Client: The target is a lipocalin-like domain-containing protein from Marinospirillum: MHPKPFLAGAALLLLGTLSSNLHADAGQITGTWQCQQRLHPDPQVIVQLDYEHQFSPNRQFNLGGSLQAEFAGNQLLYRFRGDGDWSIENGHLLIETRNSEFRPDNATAQQFHDLGILKADQFNNAQSSDRFEILQLTNRDLHLKHTRENFITRCKRG

The starting minibinder is: DEKVELLFPMLKLAFIMHADGGDDAEELKEKYTEILKKEGINDEELIEEMFEKIEEAYRRFRAKYGYFSSSRQ

In silico complex, binder last:
Amino acid sequence: MHPKPFLAGAALLLLGTLSSNLHADAGQITGTWQCQQRLHPDPQVIVQLDYEHQFSPNRQFNLGGSLQAEFAGNQLLYRFRGDGDWSIENGHLLIETRNSEFRPDNATAQQFHDLGILKADQFNNAQSSDRFEILQLTNRDLHLKHTRENFITRCKRG
Amino acid sequence: DEKVELLFPMLKLAFIMHADGGDDAEELKEKYTEILKKEGINDEELIEEMFEKIEEAYRRFRAKYGYFSSSRQ
């Protein structure tokens, strides 16, 4: 990789950003996606996320859905939502979460919240910055890999 | 004990989520130990064994998924 002269490099970056990438990538991302992610935090625990992720043309996003945890014949259900800003940088999807809510959605989850074991409201209003490598982007499919964490989110348009 | 069989996997999941979310591991252990004792589980050796396994599960989680929520701090 050859370093570019300061003035020429800055000019090329500005022109390239405006002319080549932003609207095309944003156009393919924009819309509504049904996303899912499965985690096994422990061999006896399954965590499943199912959510809708809406990317607006004005660089804002909204998401909402459910988290289900299964263990030892028990099921915990949570409802979550979030909103903030999104952008595309060098083939990566950046998500800046500004607002979030996370709450129990069944009696068992509420019970463990009330006992202080898993306090859902401690995840409210969490701000986060997340960077995803875009593994696949078509008109119908969006597959993302979190760059710091080894999980994949798979989304389908609709 | 049936209560331990229910609470152990729940505490494991809760510890993973909260510690990954940035909560201090020693404070979580203290809080969960108080809850266990309030629920009638007072065997100190059992409680110590539970947290050894919970911390091991957390290390395996981090190894498998990386630092899942370090950006959320």

Consultant: Every structure and binding outcome here is computed, and none is measured.

Client: The first trial puts arginine in place of Tyr67 and tryptophan in place of Phe68. What happens?

Consultant: The pair is predicted to improve binding and becomes the baseline. In the binder's tail, Phe68 has no lasting contact, whereas tryptophan reaches the target's Leu39 and Val47. Arg67 rests against the target's Glu149, which tyrosine only grazes. A larger hydrophobic ring and a complementary charge could both help.

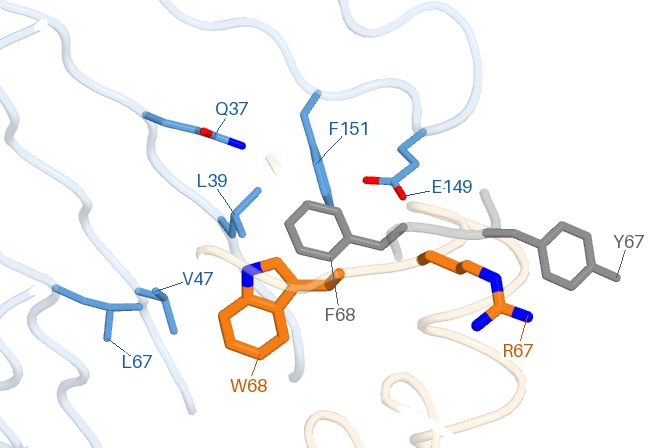
Arginine in place of Tyr67 and tryptophan in place of Phe68, with old side chains gray, new ones orange and target residues, including Leu39, Val47 and Glu149, blue. Each close-up shows one of several predicted models, with close polar atoms joined by dashes; the description keeps to bonds found in a majority of the models.

Client: What about serine in place of Tyr65 and histidine in place of Arg72?

Consultant: They are predicted to impair binding severely, leaving no reliable pose. Tyr65, on the binder's third helix, lies against the target's Leu39, His40 and Phe151 and hydrogen-bonds to the His40 backbone. Serine is probably too short for that. Arg72 has no steady partner, so suspicion falls on losing the tyrosine.

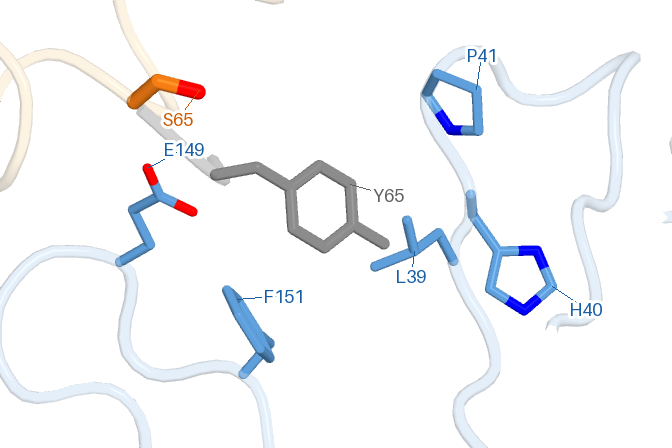
Serine in place of Tyr65, near the target's Leu39, His40 and Phe151.

Client: And tryptophan in place of Leu13, with phenylalanine in place of Ile35?

Consultant: Predicted binding is badly impaired, with no trustworthy placement. Leu13 on the binder's first helix meets the target's Val45, and Ile35 on its second meets the target's Ile117. Either aromatic ring may be too bulky.

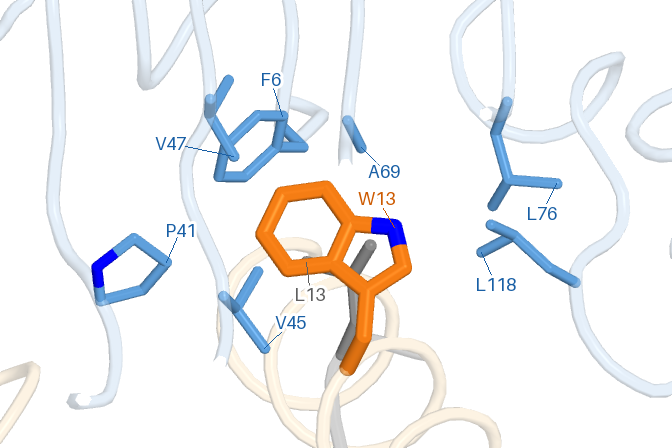
Tryptophan in place of Leu13, near the target's Pro41, Val45 and Val47.

Client: Suppose the only change is arginine in place of Tyr65.

Consultant: That alone is predicted to impair binding sharply, and the pose becomes uncertain. Arginine has the length serine lacks, so the target's Leu39, His40 and Phe151 appear to favor tyrosine's flat ring and hydroxyl.

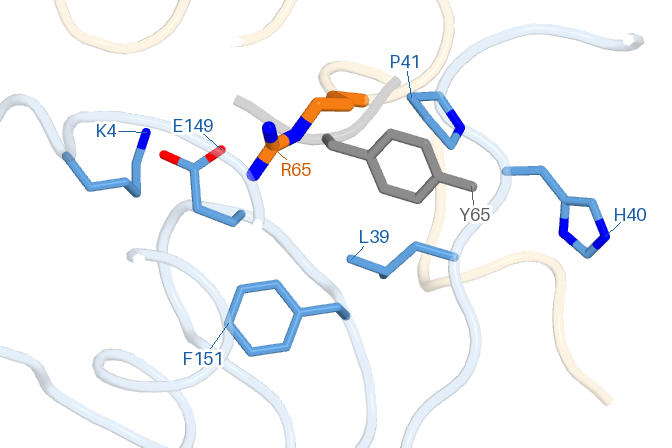
Arginine in place of Tyr65, near the target's Leu39, His40 and Phe151.

Client: How does threonine in place of Lys31 fare?

Consultant: It is predicted to improve binding and joins the baseline. Lys31, on the second helix, hydrogen-bonds to the backbone of the target's Gly116, while threonine holds no steady contact. The binder shifts, bringing its Ile35 against Gly116 and loosening its Tyr65 from the target's His40. These contacts don't clearly explain the gain.

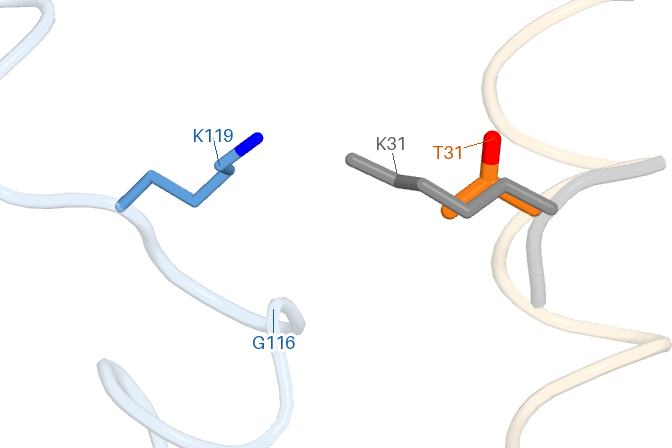
Threonine in place of Lys31, near the target's Gly116 and Lys119.

Client: What of leucine in place of Met17 and isoleucine in place of Glu39?

Consultant: Expect binding to be strongly impaired. Met17, on the first helix, reaches the target's Phe102, Leu118 and Phe123, but the shorter, branched leucine retains only Leu118. Ile39 loses glutamate's faint touch on the target's Leu115, and the binder's Asp20 ends up near the target's like-charged Glu149. Lost hydrophobic reach is a plausible cause.

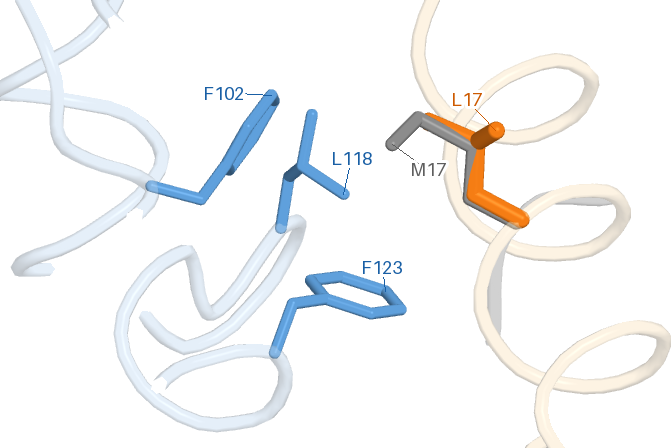
Leucine in place of Met17, near the target's Phe102, Leu118 and Phe123.

Client: Then proline in place of Leu6 and serine in place of Ala57?

Consultant: These are predicted to impair binding, though less drastically. Pro6 sits more firmly than leucine on the target's Phe71, Asn74 and Phe112, and Ser57 turns a glancing contact with the target's Asp42 into a hydrogen bond. However, the pose moves, putting the binder's Arg67 near the target's Arg148. That repulsion, or proline straining the first helix, may outweigh the gains.

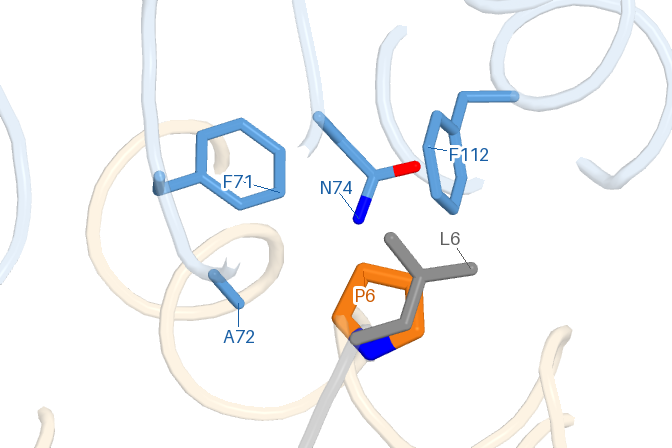
Proline in place of Leu6, near the target's Phe71, Asn74 and Phe112.

Client: How about valine in place of Tyr32 and tyrosine in place of Gly66?

Consultant: Binding is predicted to be heavily impaired, with no dependable pose. From the second helix, Tyr32 both covers the target's Ile117 and hydrogen-bonds to its backbone, a bond valine's side chain cannot make. Gly66 only skims the target's Glu149 and Asn150, but its flexibility may matter to the tail.

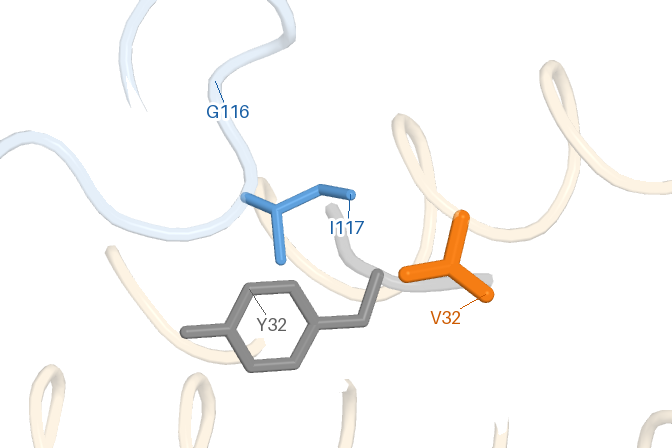
Valine in place of Tyr32, near the target's Gly116 and Ile117.

Client: And phenylalanine in place of His18, with proline in place of Gly66?

Consultant: The prediction is greatly impaired binding. His18, on the first helix, hydrogen-bonds to the target's Gln122 and Lys119 backbone while touching Phe123. Phenylalanine makes only nonpolar contact, with the target's Leu118 and Phe123. Pro66 gains a backbone bond to the target's Asn150, but the binder shifts and its Met10 and Ala14 leave Leu118. Either change could be responsible.

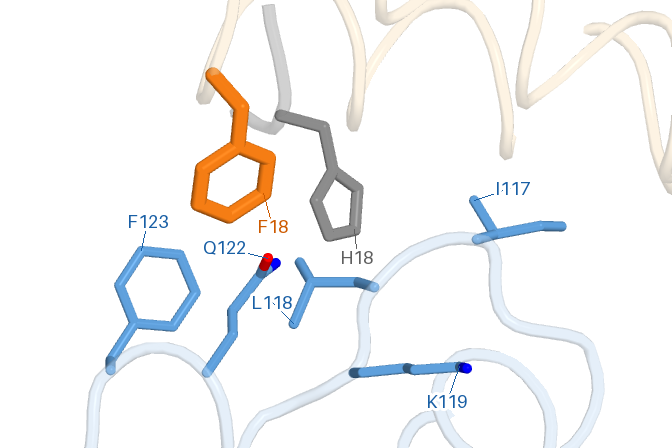
Phenylalanine in place of His18, near the target's Leu118, Lys119, Gln122 and Phe123.

Client: What about tyrosine in place of Pro9 and asparagine in place of His18?

Consultant: Together they are predicted to impair binding markedly. Pro9, on the first helix, touches the target's Phe71, and tyrosine adds Val45, Ala72 and a hydrogen bond to Gln44. Asn18 keeps only the bond to the target's Gln122. Again the binder's Met10 and Ala14 slip off the target's Leu118, suggesting a displaced helix.

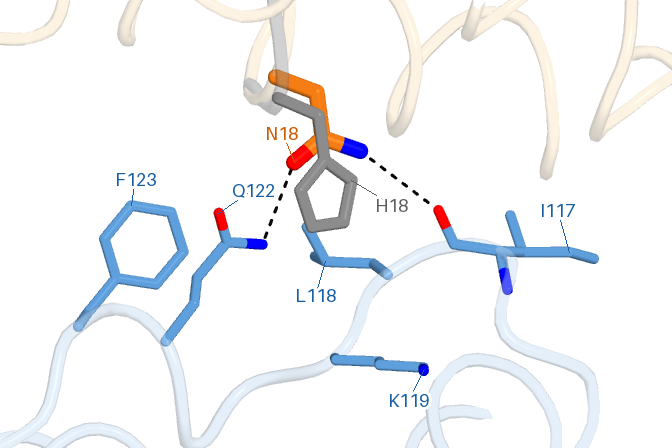
Asparagine in place of His18, near the target's Lys119, Gln122 and Phe123.

Client: Take glutamate in place of His18 and alanine in place of Gly21.

Consultant: Those are predicted to impair binding substantially. Glutamate preserves histidine's hydrogen bonds but loses the target's Phe123, which the binder's loop residue Ala21 now touches. As the pose shifts, the binder's Met17 leaves the target's Phe102, and its Asp20 nears the target's Glu149. Histidine's combination of ring and polar atoms may be what fits, although no trial changes it alone.

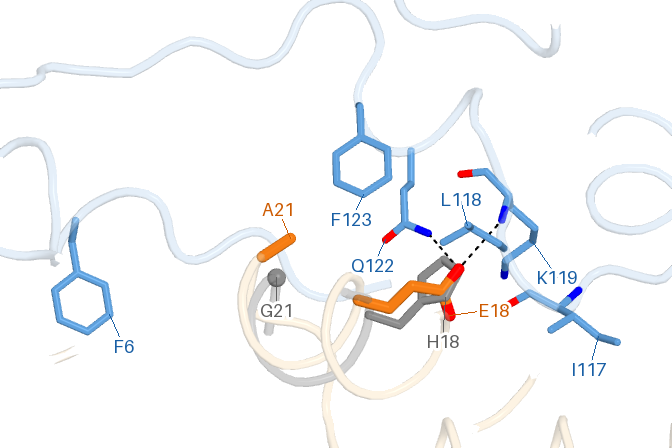
Glutamate in place of His18 and alanine in place of Gly21, near the target's Lys119, Gln122 and Phe123.

Client: What follows from valine in place of Pro9, lysine in place of Leu13, arginine in place of Lys64 and leucine in place of Arg72?

Consultant: Severely impaired binding is predicted, without a credible pose. The binder's Lys64 and Arg72 contribute little contact, but its Pro9 and Leu13 meet the target's Phe71 and Val45. A charge against hydrophobic Val45 looks costly, though blame cannot be assigned.

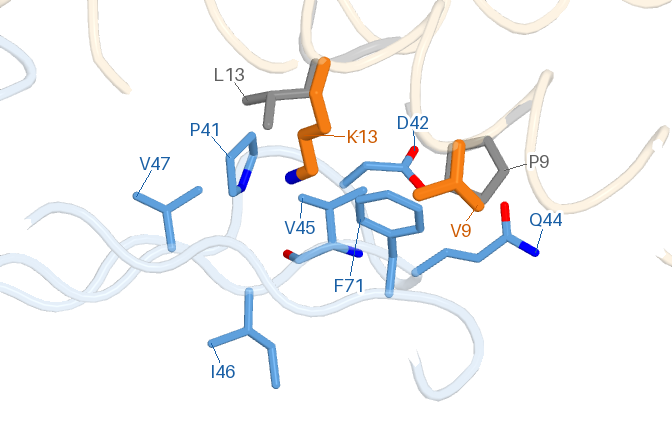
Lysine in place of Leu13 and valine in place of Pro9, laid onto the earlier design's pose near the target's Val45 and Phe71.

Client: And serine in place of Glu5, with valine in place of Leu11?

Consultant: They are predicted to impair binding so much that no convincing complex emerges. On the first helix, Glu5 merely brushes the target's Ala72, while Leu11 leans on its Ile117. Valine may fall short of that partner, and it also suits helices less well.

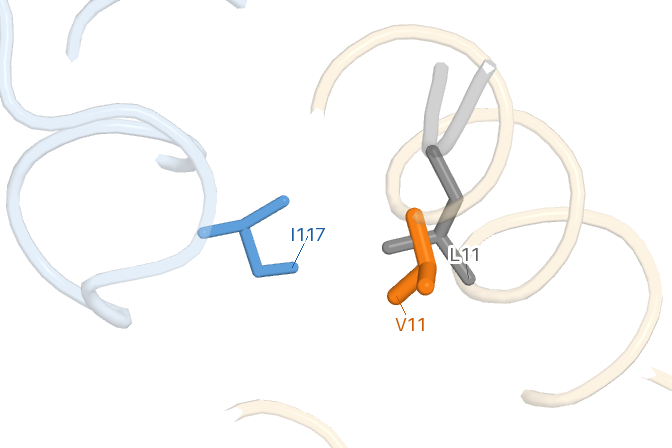
Valine in place of Leu11, near the target's Ile117.

Client: What if tyrosine in place of Pro9 comes with leucine in place of Asp23?

Consultant: Predicted binding is greatly impaired. Tyr9 again extends beyond the target's Phe71 to Gln44 and Ala72, and again the binder's Met10 loses the target's Leu118. Leu23, in a loop, gives up only a faint contact with the target's Gln122. The recurrence suggests that tyrosine unseats the helix.

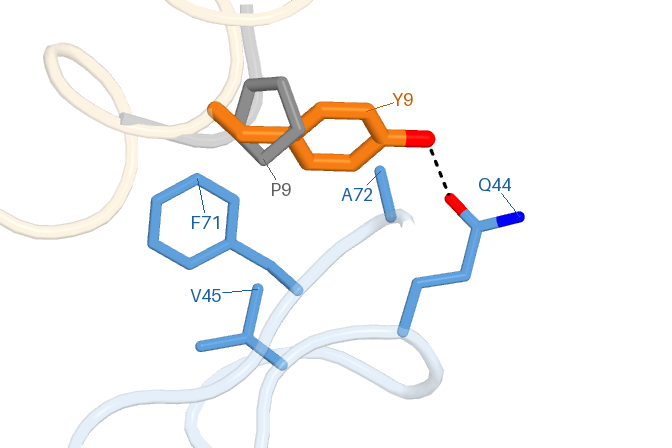
Tyrosine in place of Pro9, near the target's Gln44, Phe71 and Ala72.

Client: How do histidine in place of Tyr32 and histidine in place of Arg62 do?

Consultant: They are predicted to impair binding drastically, and the pose is unresolved. The binder's Arg62 has no stable target partner, which points toward Tyr32. Histidine, like valine, may be too short to cover the target's Ile117 and bond to its backbone.

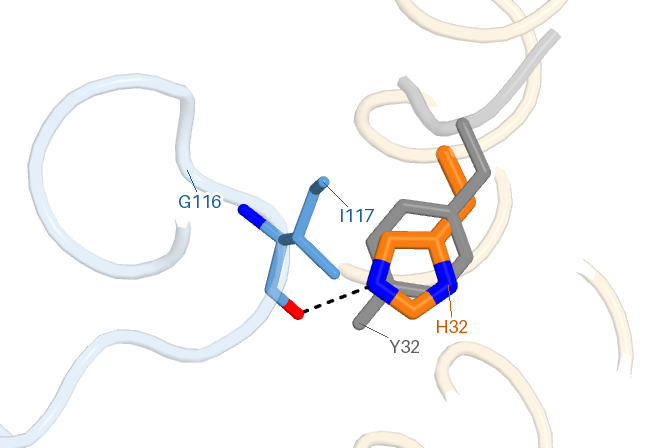
Histidine in place of Tyr32, near the target's Gly116 and Ile117.

Client: What about proline in place of Ser69 and isoleucine in place of Ser70?

Consultant: This pair is predicted to improve binding and is carried forward. Neither tail serine holds a steady contact. Pro69 now meets the target's Gln37 and Leu39, and Ile70 nestles among its Leu49, Phe80, Phe102 and Phe123. The binder repositions, and its Arg67 forms a salt bridge with the target's Asp130. Burying nonpolar side chains in this hydrophobic pocket probably helps.

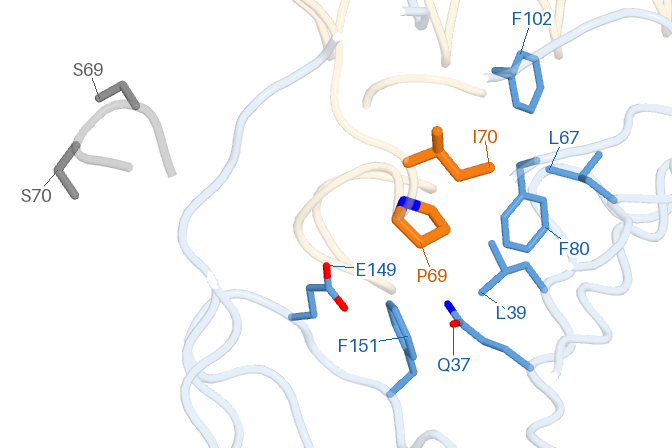
Proline in place of Ser69 and isoleucine in place of Ser70, with the old binder laid onto the new pose near the target's Leu39, Phe80 and Phe102.

Client: Now glycine in place of Ala14, glutamate in place of Thr31, lysine in place of Arg72 and asparagine in place of Gln73?

Consultant: The set is predicted to improve binding, making a new baseline. Glu31 forms a salt bridge with the target's Lys119, which threonine cannot. Asn73 keeps glutamine's bonds to the target's Gln122 and Asn124 backbones and adds that of Asp121. Lys72 stays against the target's Gln122 and Phe123 but loses arginine's hydrogen bond. Gly14 largely withdraws from the target's Ile117 and Leu118, while the binder's Leu13 picks up Leu118. The new polar contacts may help, but no change is isolated.

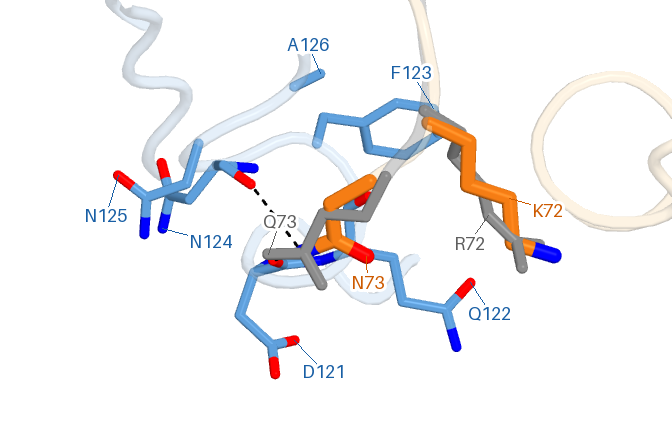
Lysine in place of Arg72 and asparagine in place of Gln73, near the target's Asp121, Gln122, Phe123 and Asn124.

Client: And methionine in place of Arg60, with tyrosine in place of Arg67?

Consultant: Predicted binding is essentially unchanged, so the baseline stays. Met60 loses a salt bridge to the target's Asp42. Tyr67 trades a salt bridge with the target's Glu149 for a backbone hydrogen bond, and removes a like charge beside its Arg148. These effects may cancel.

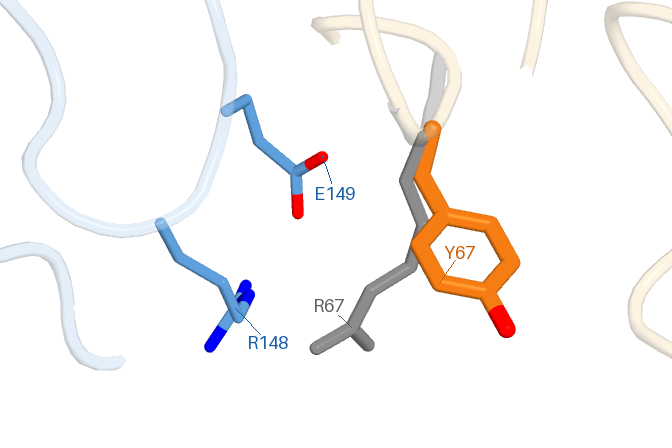
Tyrosine in place of Arg67, near the target's Arg148 and Glu149.

Client: What of isoleucine in place of Met10, tryptophan in place of Gly14, threonine in place of Lys64 and valine in place of Ser71?

Consultant: They are predicted to impair binding considerably. Ile10 exchanges the target's Leu76 for Leu118, Thr64 loses a backbone bond to its Asn150, and Val71 settles on its Ser128. Trp14 presses on the target's Ile117, Leu118 and Lys119, while the binder's Leu11 loses Ile117 and its His18 loses Lys119. Tryptophan may be crowding out its neighbors.

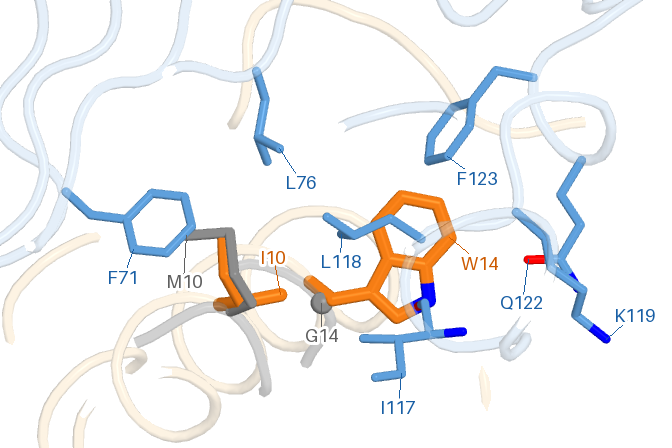
Isoleucine in place of Met10 and tryptophan in place of Gly14, near the target's Leu76, Ile117, Leu118 and Lys119.

Client: Which design comes out best?

Consultant: The one carrying Gly14, Glu31, Arg67, Trp68, Pro69, Ile70, Lys72 and Asn73. It has a confidently modelled interface and is predicted to bind far better than the start: DEKVELLFPMLKLGFIMHADGGDDAEELKEEYTEILKKEGINDEELIEEMFEKIEEAYRRFRAKYGRWPISKN

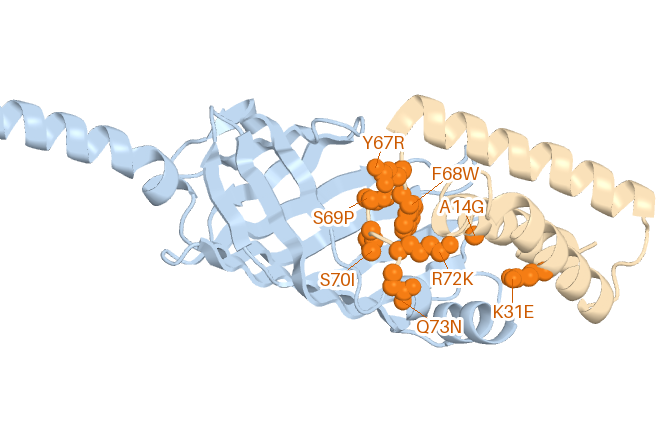
The final complex, with the target pale blue, the binder pale orange and side chains that differ from the start as orange spheres.

Client: So what does this target want from a binder?

Consultant: The predictions favor nonpolar side chains of moderate size along the binder's first helix: Pro9 and Met10 on the target's Phe71, Leu11 on its Ile117, Leu13 on its Leu118 and Met17 on its Phe123, with a small residue at binder position 14. The binder's His18, Tyr32 and Tyr65 appear to anchor the interface, each combining ring contact with a hydrogen bond to the target's backbone.

In the tail, the predictions favor hydrophobic Trp68, Pro69 and Ile70 against the target's Val47, Leu39 and Phe102 respectively, with Asn73 bonding to target backbone. An acidic residue at binder position 31 complements the target's Lys119, while the arginines at 60 and 67 seem dispensable when replaced together.

They disfavor replacing the anchoring rings, shortening the binder's Leu11 or Met17, adding bulk at its positions 9, 13 or 14, and placing a charge at 13, though most of that evidence comes from combined changes.